Tuning an antibody Fv against ZapC

The target is cell division protein ZapC from Idiomarina loihiensis: MESESHWLWLFNTESGKLSVKLSDTDVFDTPYKPSQLVNIHFNEQMMDIEDATTFQIVSETLEAYPADKMPCAPQNAALNATAWCRFGRPQMPQSWHFQKSDISEWPLERRLCELNSGFDQGLFLILDTDDEFATCLLLSEGMQLSAIKSLRQYHVIKVTLNRLLPATVDLALSAQSNWGQQLA

The starting Fv: VH: QVQLVQSGAEVKKPGASVKLSCKASGYTFTEYYINWVRQAPGKGLEWIARIYPGSGSTYYNEKFKGRATLTADKSTSTAYMQLSSLRSEDTAVYFCARDRPAYWLKGYFDYWGQGTTVTVSS VL: DIVMTQSPSSLSASVGDRVTITCKASQGISSYVAWYQQKPGKAPKALIYSASTLQSGVPDRFTGSGSGTDFTLTISSLQPEDFADYFCQQHNSYPLTFGGGTKVEIK

Co-folded model of the target and the binder:
Amino acid sequence: MESESHWLWLFNTESGKLSVKLSDTDVFDTPYKPSQLVNIHFNEQMMDIEDATTFQIVSETLEAYPADKMPCAPQNAALNATAWCRFGRPQMPQSWHFQKSDISEWPLERRLCELNSGFDQGLFLILDTDDEFATCLLLSEGMQLSAIKSLRQYHVIKVTLNRLLPATVDLALSAQSNWGQQLA
Amino acid sequence: QVQLVQSGAEVKKPGASVKLSCKASGYTFTEYYINWVRQAPGKGLEWIARIYPGSGSTYYNEKFKGRATLTADKSTSTAYMQLSSLRSEDTAVYFCARDRPAYWLKGYFDYWGQGTTVTVSS
Amino acid sequence: DIVMTQSPSSLSASVGDRVTITCKASQGISSYVAWYQQKPGKAPKALIYSASTLQSGVPDRFTGSGSGTDFTLTISSLQPEDFADYFCQQHNSYPLTFGGGTKVEIK
């Protein structure tokens, strides 16, 4: 994709902003603070092929969903996901904010999930899983975690797998597909 | 410099077991999955299972569950696959292959071992 | 299980020819497709991942394209070292599955 071949990571040491320069006139700011990031000792840095691949595949994954079912532009989510995959500081689990589910393992093909705080239920993009934990990026515009704490869009949280819920958009698409196959 | 070196050829009778090894070098062994894939003579490739050496966590193709057992020795950077109750249709070349660490690339094999031929005949 | 249907099963071509190999997934897999080259008696060698990204060290005469269910590997100008078997593989979901292969032979 032409755009990824000359995109640049920018880090402004005065503002603490990590950004992507998309063109001479177009800069995308990530919401991450320097305390959330690693390897940010640069002013300008070329995106590499792995960054471009992450952007491409996350964009295509999210674009497969109907636009009216997604709380964000797929490209914005993909830029933030790429930034976190490259520069995000490893997270400590924060599972106590979320209600438990019956899940003990998570299928590779399920790239979206939902988490329920008891106050709110948000849609997340999964950035990574292992046998115990999932690292999740919030796609919803915001999510109340407690009476006094909220998670903001594109921010990342790590939870044990038994907090993950199937995304409503995946359940709806699966049901729709099954009906279509039966009628054809 | 990434290299996966596999154990030598094996000849077995039906009902026996075989244990194959895959020694990794040139990267941090505990940070990548090791997968096992086989290829019967003149046939395509078939995925068997994978192991994460860092935790010992395994995941098996249902077709091989109960017969295949994956282990890893972190001190020698060596992954193992044991296949039991061998049948003539298990005759194949068995490969180990490395899975890249990026989440979006899980299941993509960037480096492969040279393969180990297992022959099962009476 | 996701079935990867690869075609053709074999083809004959001359050095310099443009070669196209296709792979169809039994369900949508986004861009989670890899392509491998395998020479007789050798392990597969990675060519392409994420449908279109070249593995390091692979010549740019290899291109991958597609998304969803239909994928293509193209060799723009076939070289003597390109006569081999080629396999697609999906890495969308477990179990990981491969196409049946395409043998590219010299005419």

HC and LC mark the antibody's heavy and light chains, and unmarked residues belong to ZapC. Numbering is sequential along each chain.

The site has a helical side, where Ile49, Ile57 and Val58 lie among Glu50, Asp51 and Glu60. It also takes in a loop from Leu108 to Arg111 and a strand from Leu125 to Thr129, which leads into the acidic loop of Asp130, Asp131 and Glu132. All structures and binding outcomes here are computational estimates, and none has been measured.

Mutant 1. Changing HC proline 101 to glycine renders the binder less potent in the prediction. Neither residue at this CDR-H3 position holds a lasting contact with ZapC, though HC Ser55 loses its hydrogen bond to Asp131. Glycine may loosen a loop that proline keeps in shape. The starting Fv remains the working design.

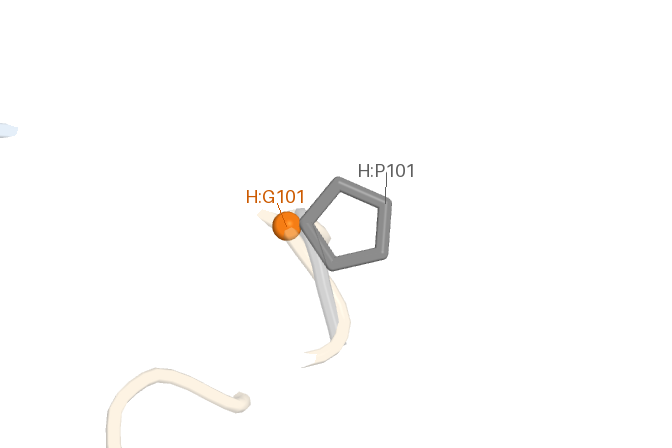
HC proline 101 to glycine, old side chain gray and new orange, with no target residue (blue in other close-ups) near enough to draw. The close-ups each come from a single predicted structure, whose polar contacts are dashed; the text follows the consensus of the predictions, so the two can differ.

Mutant 2. For the binder carrying HC arginine 100 to threonine, LC histidine 91 to tyrosine and LC serine 93 to arginine, predicted association is strongly disfavored relative to the working design. The salt bridge from HC Arg100 to Glu50 is removed, as is the serine resting against Glu109. No reliable pose emerges, so the new contacts cannot be read.

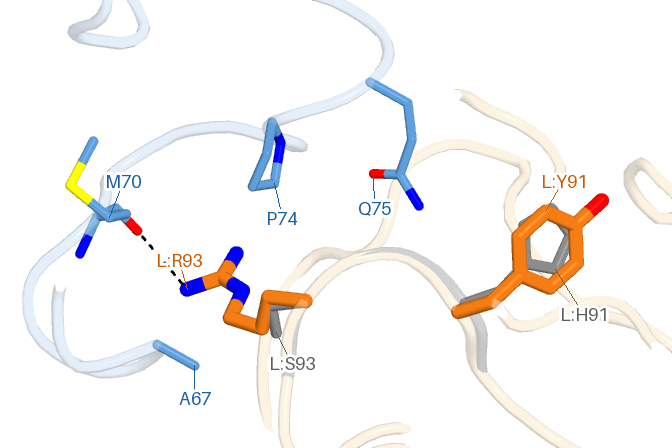
LC serine 93 to arginine and LC histidine 91 to tyrosine, binders superimposed, with target Ala67, Met70, Pro74 and Gln75.

Mutant 3. With HC arginine 100 to threonine and HC lysine 106 to tyrosine in place, the modelled binder appears to fall far behind the working design. The old side chains form salt bridges with Glu50 and Asp128, respectively. Losing two positive charges plausibly hurts at an acidic site, but the new pose is too uncertain to confirm this.

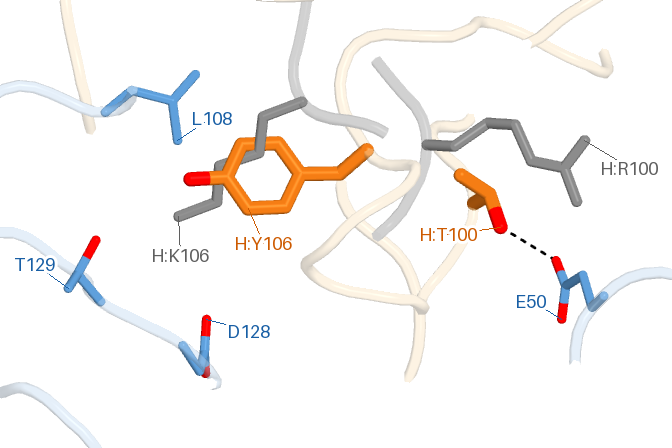
HC arginine 100 to threonine and HC lysine 106 to tyrosine, with target Glu50, Leu108, Asp128 and Thr129.

Mutant 4. Together, HC arginine 100 to threonine, LC serine 50 to alanine and LC histidine 91 to tyrosine increase predicted affinity. The contacts do not explain why: the Glu50 salt bridge disappears, and both LC positions only graze ZapC before and after. That bridge is evidently dispensable in this combination. All three substitutions enter the working design.

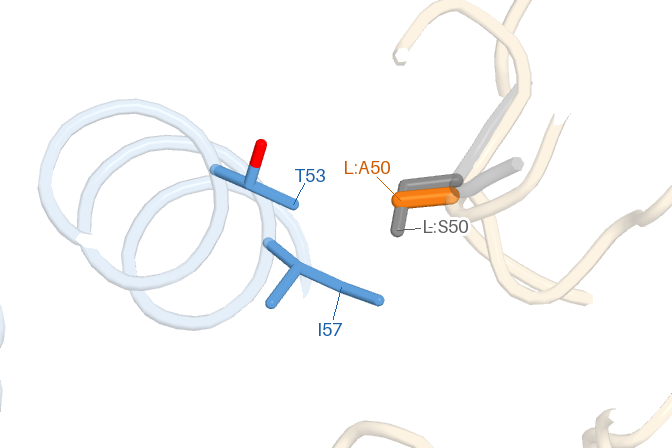
LC serine 50 to alanine, with target Thr53 and Ile57.

Mutant 5. HC threonine 100 to serine, LC alanine 50 to serine and LC tyrosine 91 to histidine probably render the modelled binder less potent. HC position 100 still has no stable partner, and the two LC reversions keep the same marginal contacts, leaving no clear structural cause.

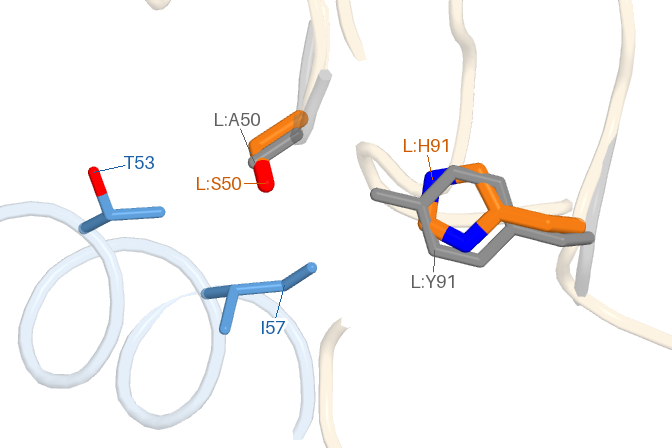
LC alanine 50 to serine and LC tyrosine 91 to histidine, with target Thr53 and Ile57.

Mutant 6. For the binder carrying HC leucine 105 to phenylalanine, LC alanine 50 to serine and LC tyrosine 91 to histidine, computed association is heavily disfavored. HC Leu105 has no persistent target contact in the working design, and the mutant cannot be placed with confidence. A bulky ring might disturb CDR-H3, but it is not tested alone.

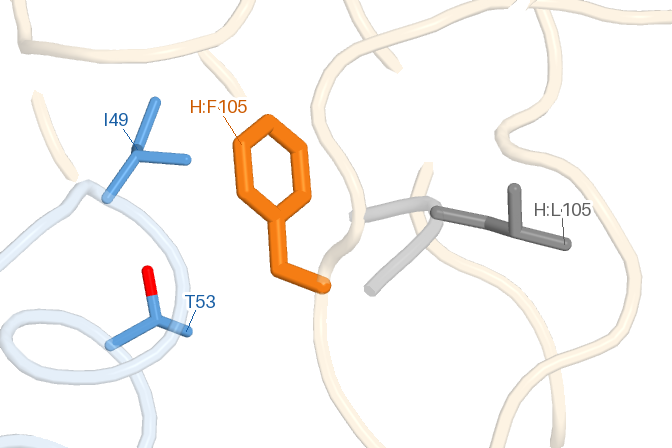
HC leucine 105 to phenylalanine, binders superimposed, with target Ile49 and Thr53.

Mutant 7. With LC serine 30 to arginine, LC alanine 50 to serine and LC asparagine 92 to aspartate in place, the binder is predicted to underperform the working design by a wide margin. LC Ser30 only brushes the helix, whereas the arginine lies against Thr61, hydrogen bonds to the Glu109 backbone and approaches Arg111. Repulsion between the two arginines may outweigh those gains. LC position 92 keeps its backbone bond to Arg111, and LC position 50 stays peripheral.

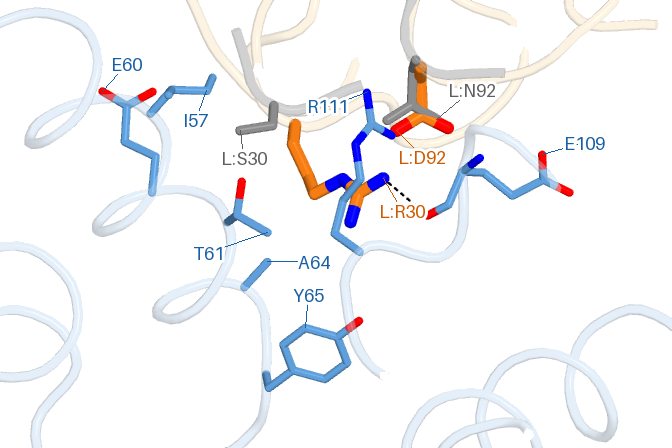
LC serine 30 to arginine and LC asparagine 92 to aspartate, with target residues including Glu60, Thr61, Glu109 and Arg111.

Mutant 8. Combining HC serine 55 to arginine, HC serine 57 to tyrosine, HC alanine 102 to arginine and HC lysine 106 to arginine increases predicted affinity. In CDR-H2, the serines reach only Asp131. Now HC Arg55 forms a salt bridge with Glu132, while HC Tyr57 lies along Asp130 to Glu132 and hydrogen bonds to the latter. In CDR-H3, HC Arg102 pairs with Glu50 and hydrogen bonds to Thr54, where alanine had no stable contact. HC Arg106 keeps the bond to the Thr129 backbone and trades Leu108 packing for a salt bridge with Asp128. Longer, mostly positive side chains seem to suit these carboxylates, though none can be credited alone. All four are carried forward.

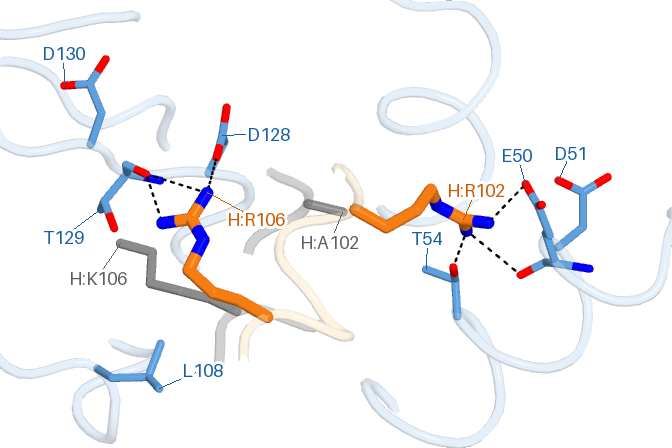
HC alanine 102 to arginine and HC lysine 106 to arginine, with target residues including Glu50, Asp51, Thr54, Asp128 and Thr129.

Mutant 9. HC tyrosine 57 to serine, HC tyrosine 108 to tryptophan and LC leucine 96 to tyrosine leave predicted potency about the same. HC Ser57 reaches only Asp131, but HC Tyr52 and HC Arg55 pick up Asp130, and LC Tyr96 gains contact with Leu108. HC position 108 has no steady partner either way. Gains and losses may cancel, and the working design is unchanged.

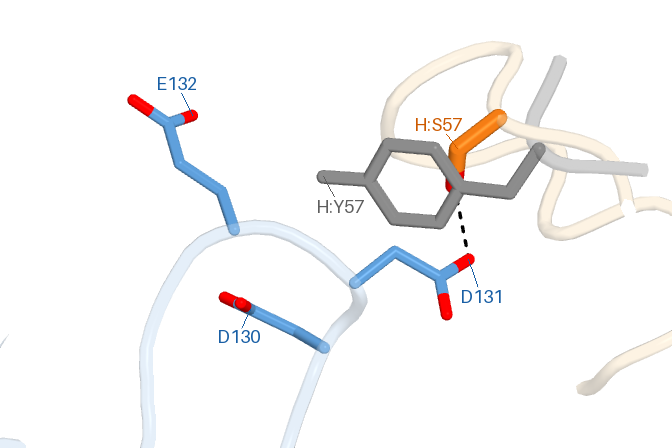
HC tyrosine 57 to serine, with target Asp130, Asp131 and Glu132.

Mutant 10. For the binder carrying LC threonine 53 to glutamine, modelled association is disfavored. This CDR-L2 threonine sits against Ile49 and hydrogen bonds to ZapC's own Thr53. Glutamine gives up both for a bond to Gln56, and HC Arg102 loses its hydrogen bonds to Thr54 and the Glu50 backbone. The short, branched side chain seems the better fit against this helix.

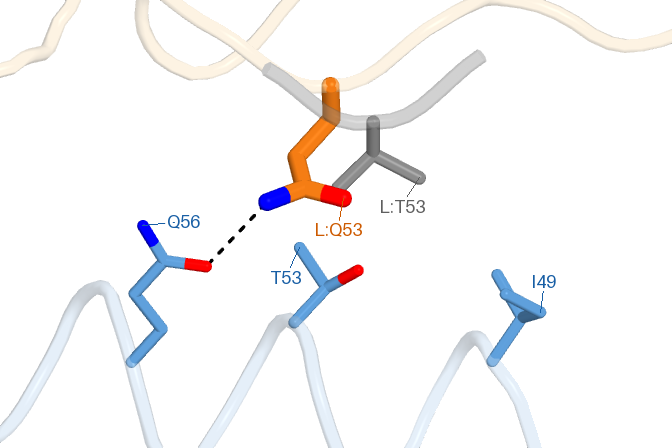
LC threonine 53 to glutamine, with target Ile49, Thr53 and Gln56.

Mutant 11. With HC tyrosine 57 to serine, LC alanine 50 to serine and LC leucine 96 to tyrosine in place, the binder is expected to underperform the working design. As in mutant 9, the ring covering the acidic loop goes and LC Tyr96 meets Leu108. Here LC position 50 also loses the Gln56 backbone-mediated bond and Ile57 packing it has in the working design. HC Arg55 gains a salt bridge with Asp130 but nears Lys158. Weaker helix contact or that repulsion could tip the balance.

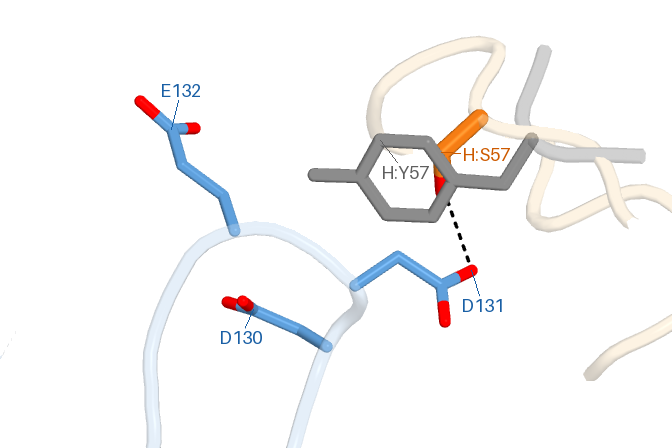
HC tyrosine 57 to serine, beside target Asp130, Asp131 and Glu132.

Mutant 12. Together, HC tyrosine 52 to lysine, LC alanine 50 to serine and LC tyrosine 91 to histidine slightly increase computed affinity. Local contacts do not account for it, since HC position 52 has no stable partner before or after and the LC reversions reduce contact. Elsewhere, the HC Thr58 backbone bonds to Asp131, and HC Tyr103 adds contacts with Leu108 and Arg111. The lysine may help through longer-range attraction to the acidic surface. This becomes the working design.

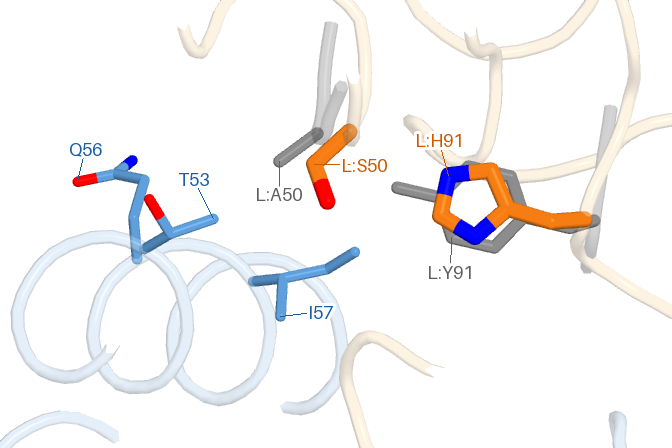
LC alanine 50 to serine and LC tyrosine 91 to histidine, with target Thr53, Gln56 and Ile57.

Mutant 13. HC arginine 50 to histidine and LC tyrosine 94 to isoleucine render the modelled binder less potent. The shorter, mostly neutral histidine loses arginine's salt bridge with Asp131, and isoleucine only skims Leu108, where the ring had rested. HC Tyr57 also lets go of Glu132. Either substitution could be responsible.

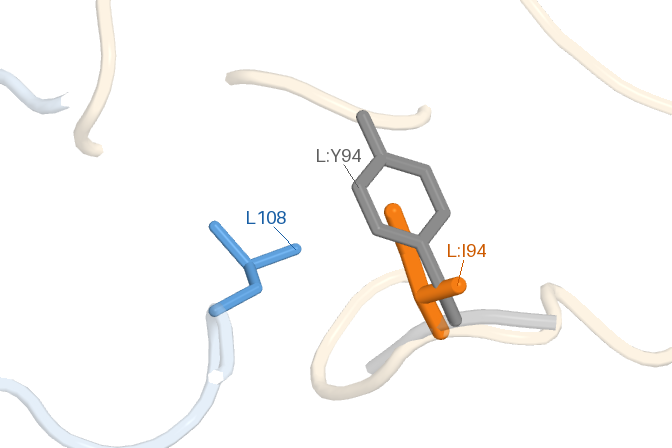
LC tyrosine 94 to isoleucine, with target Leu108.

Mutant 14. For the binder carrying HC tyrosine 103 to tryptophan and LC serine 31 to arginine, predicted association is disfavored. Tryptophan keeps tyrosine's packing partners and bonds to the Ile126 backbone, but loses hydrogen bonds to Leu108, Arg110 and Arg111. LC Arg31 turns a hydrogen bond with Glu60 into a salt bridge, while HC Arg102 loses its bridge to Asp51. The lost polar contacts may outweigh the new ones.

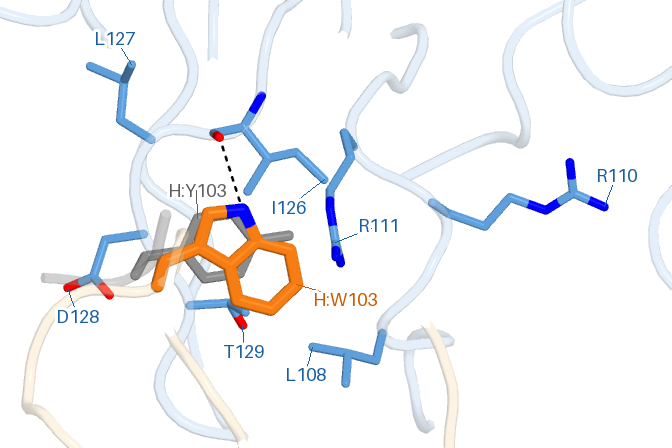
HC tyrosine 103 to tryptophan, with target Leu108, Arg110, Arg111 and Ile126 to Thr129.

The best design is mutant 12, predicted to bind far better than the start: VH: QVQLVQSGAEVKKPGASVKLSCKASGYTFTEYYINWVRQAPGKGLEWIARIKPGRGYTYYNEKFKGRATLTADKSTSTAYMQLSSLRSEDTAVYFCARDTPRYWLRGYFDYWGQGTTVTVSS VL: DIVMTQSPSSLSASVGDRVTITCKASQGISSYVAWYQQKPGKAPKALIYSASTLQSGVPDRFTGSGSGTDFTLTISSLQPEDFADYFCQQHNSYPLTFGGGTKVEIK

It carries HC Lys52, HC Arg55, HC Tyr57, HC Thr100, HC Arg102 and HC Arg106, with the LC back at its starting sequence.

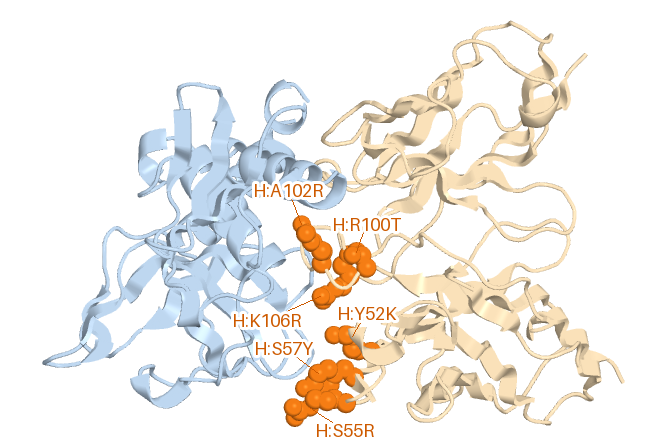
The final complex, with ZapC pale blue, the binder pale orange and side chains that differ from the start as orange spheres.

The predictions favor an aromatic core flanked by well-placed positive charge. HC Tyr103 fits between the Leu108 loop and the strand, while HC Trp104 covers Ile57, Val58 and Leu125. Arginines at HC 50, 55, 102 and 106 meet Asp131, Glu132, Glu50/Asp51 and Asp128, respectively, and HC Tyr57 spans the acidic loop. On the LC, small hydroxyl side chains at 31 and 53 bond to the helix, and tyrosines at 32, 49 and 94 supply packing.

They disfavor glycine at HC 101 and glutamine at LC 53, each tested alone. Combined substitutions also suggest avoiding larger rings at HC 103 and 105, loss of charge at HC 50 or 106, and arginine at LC 30, 31 or 93. Even at this acidic site, the predicted value of a positive charge depends on where it sits.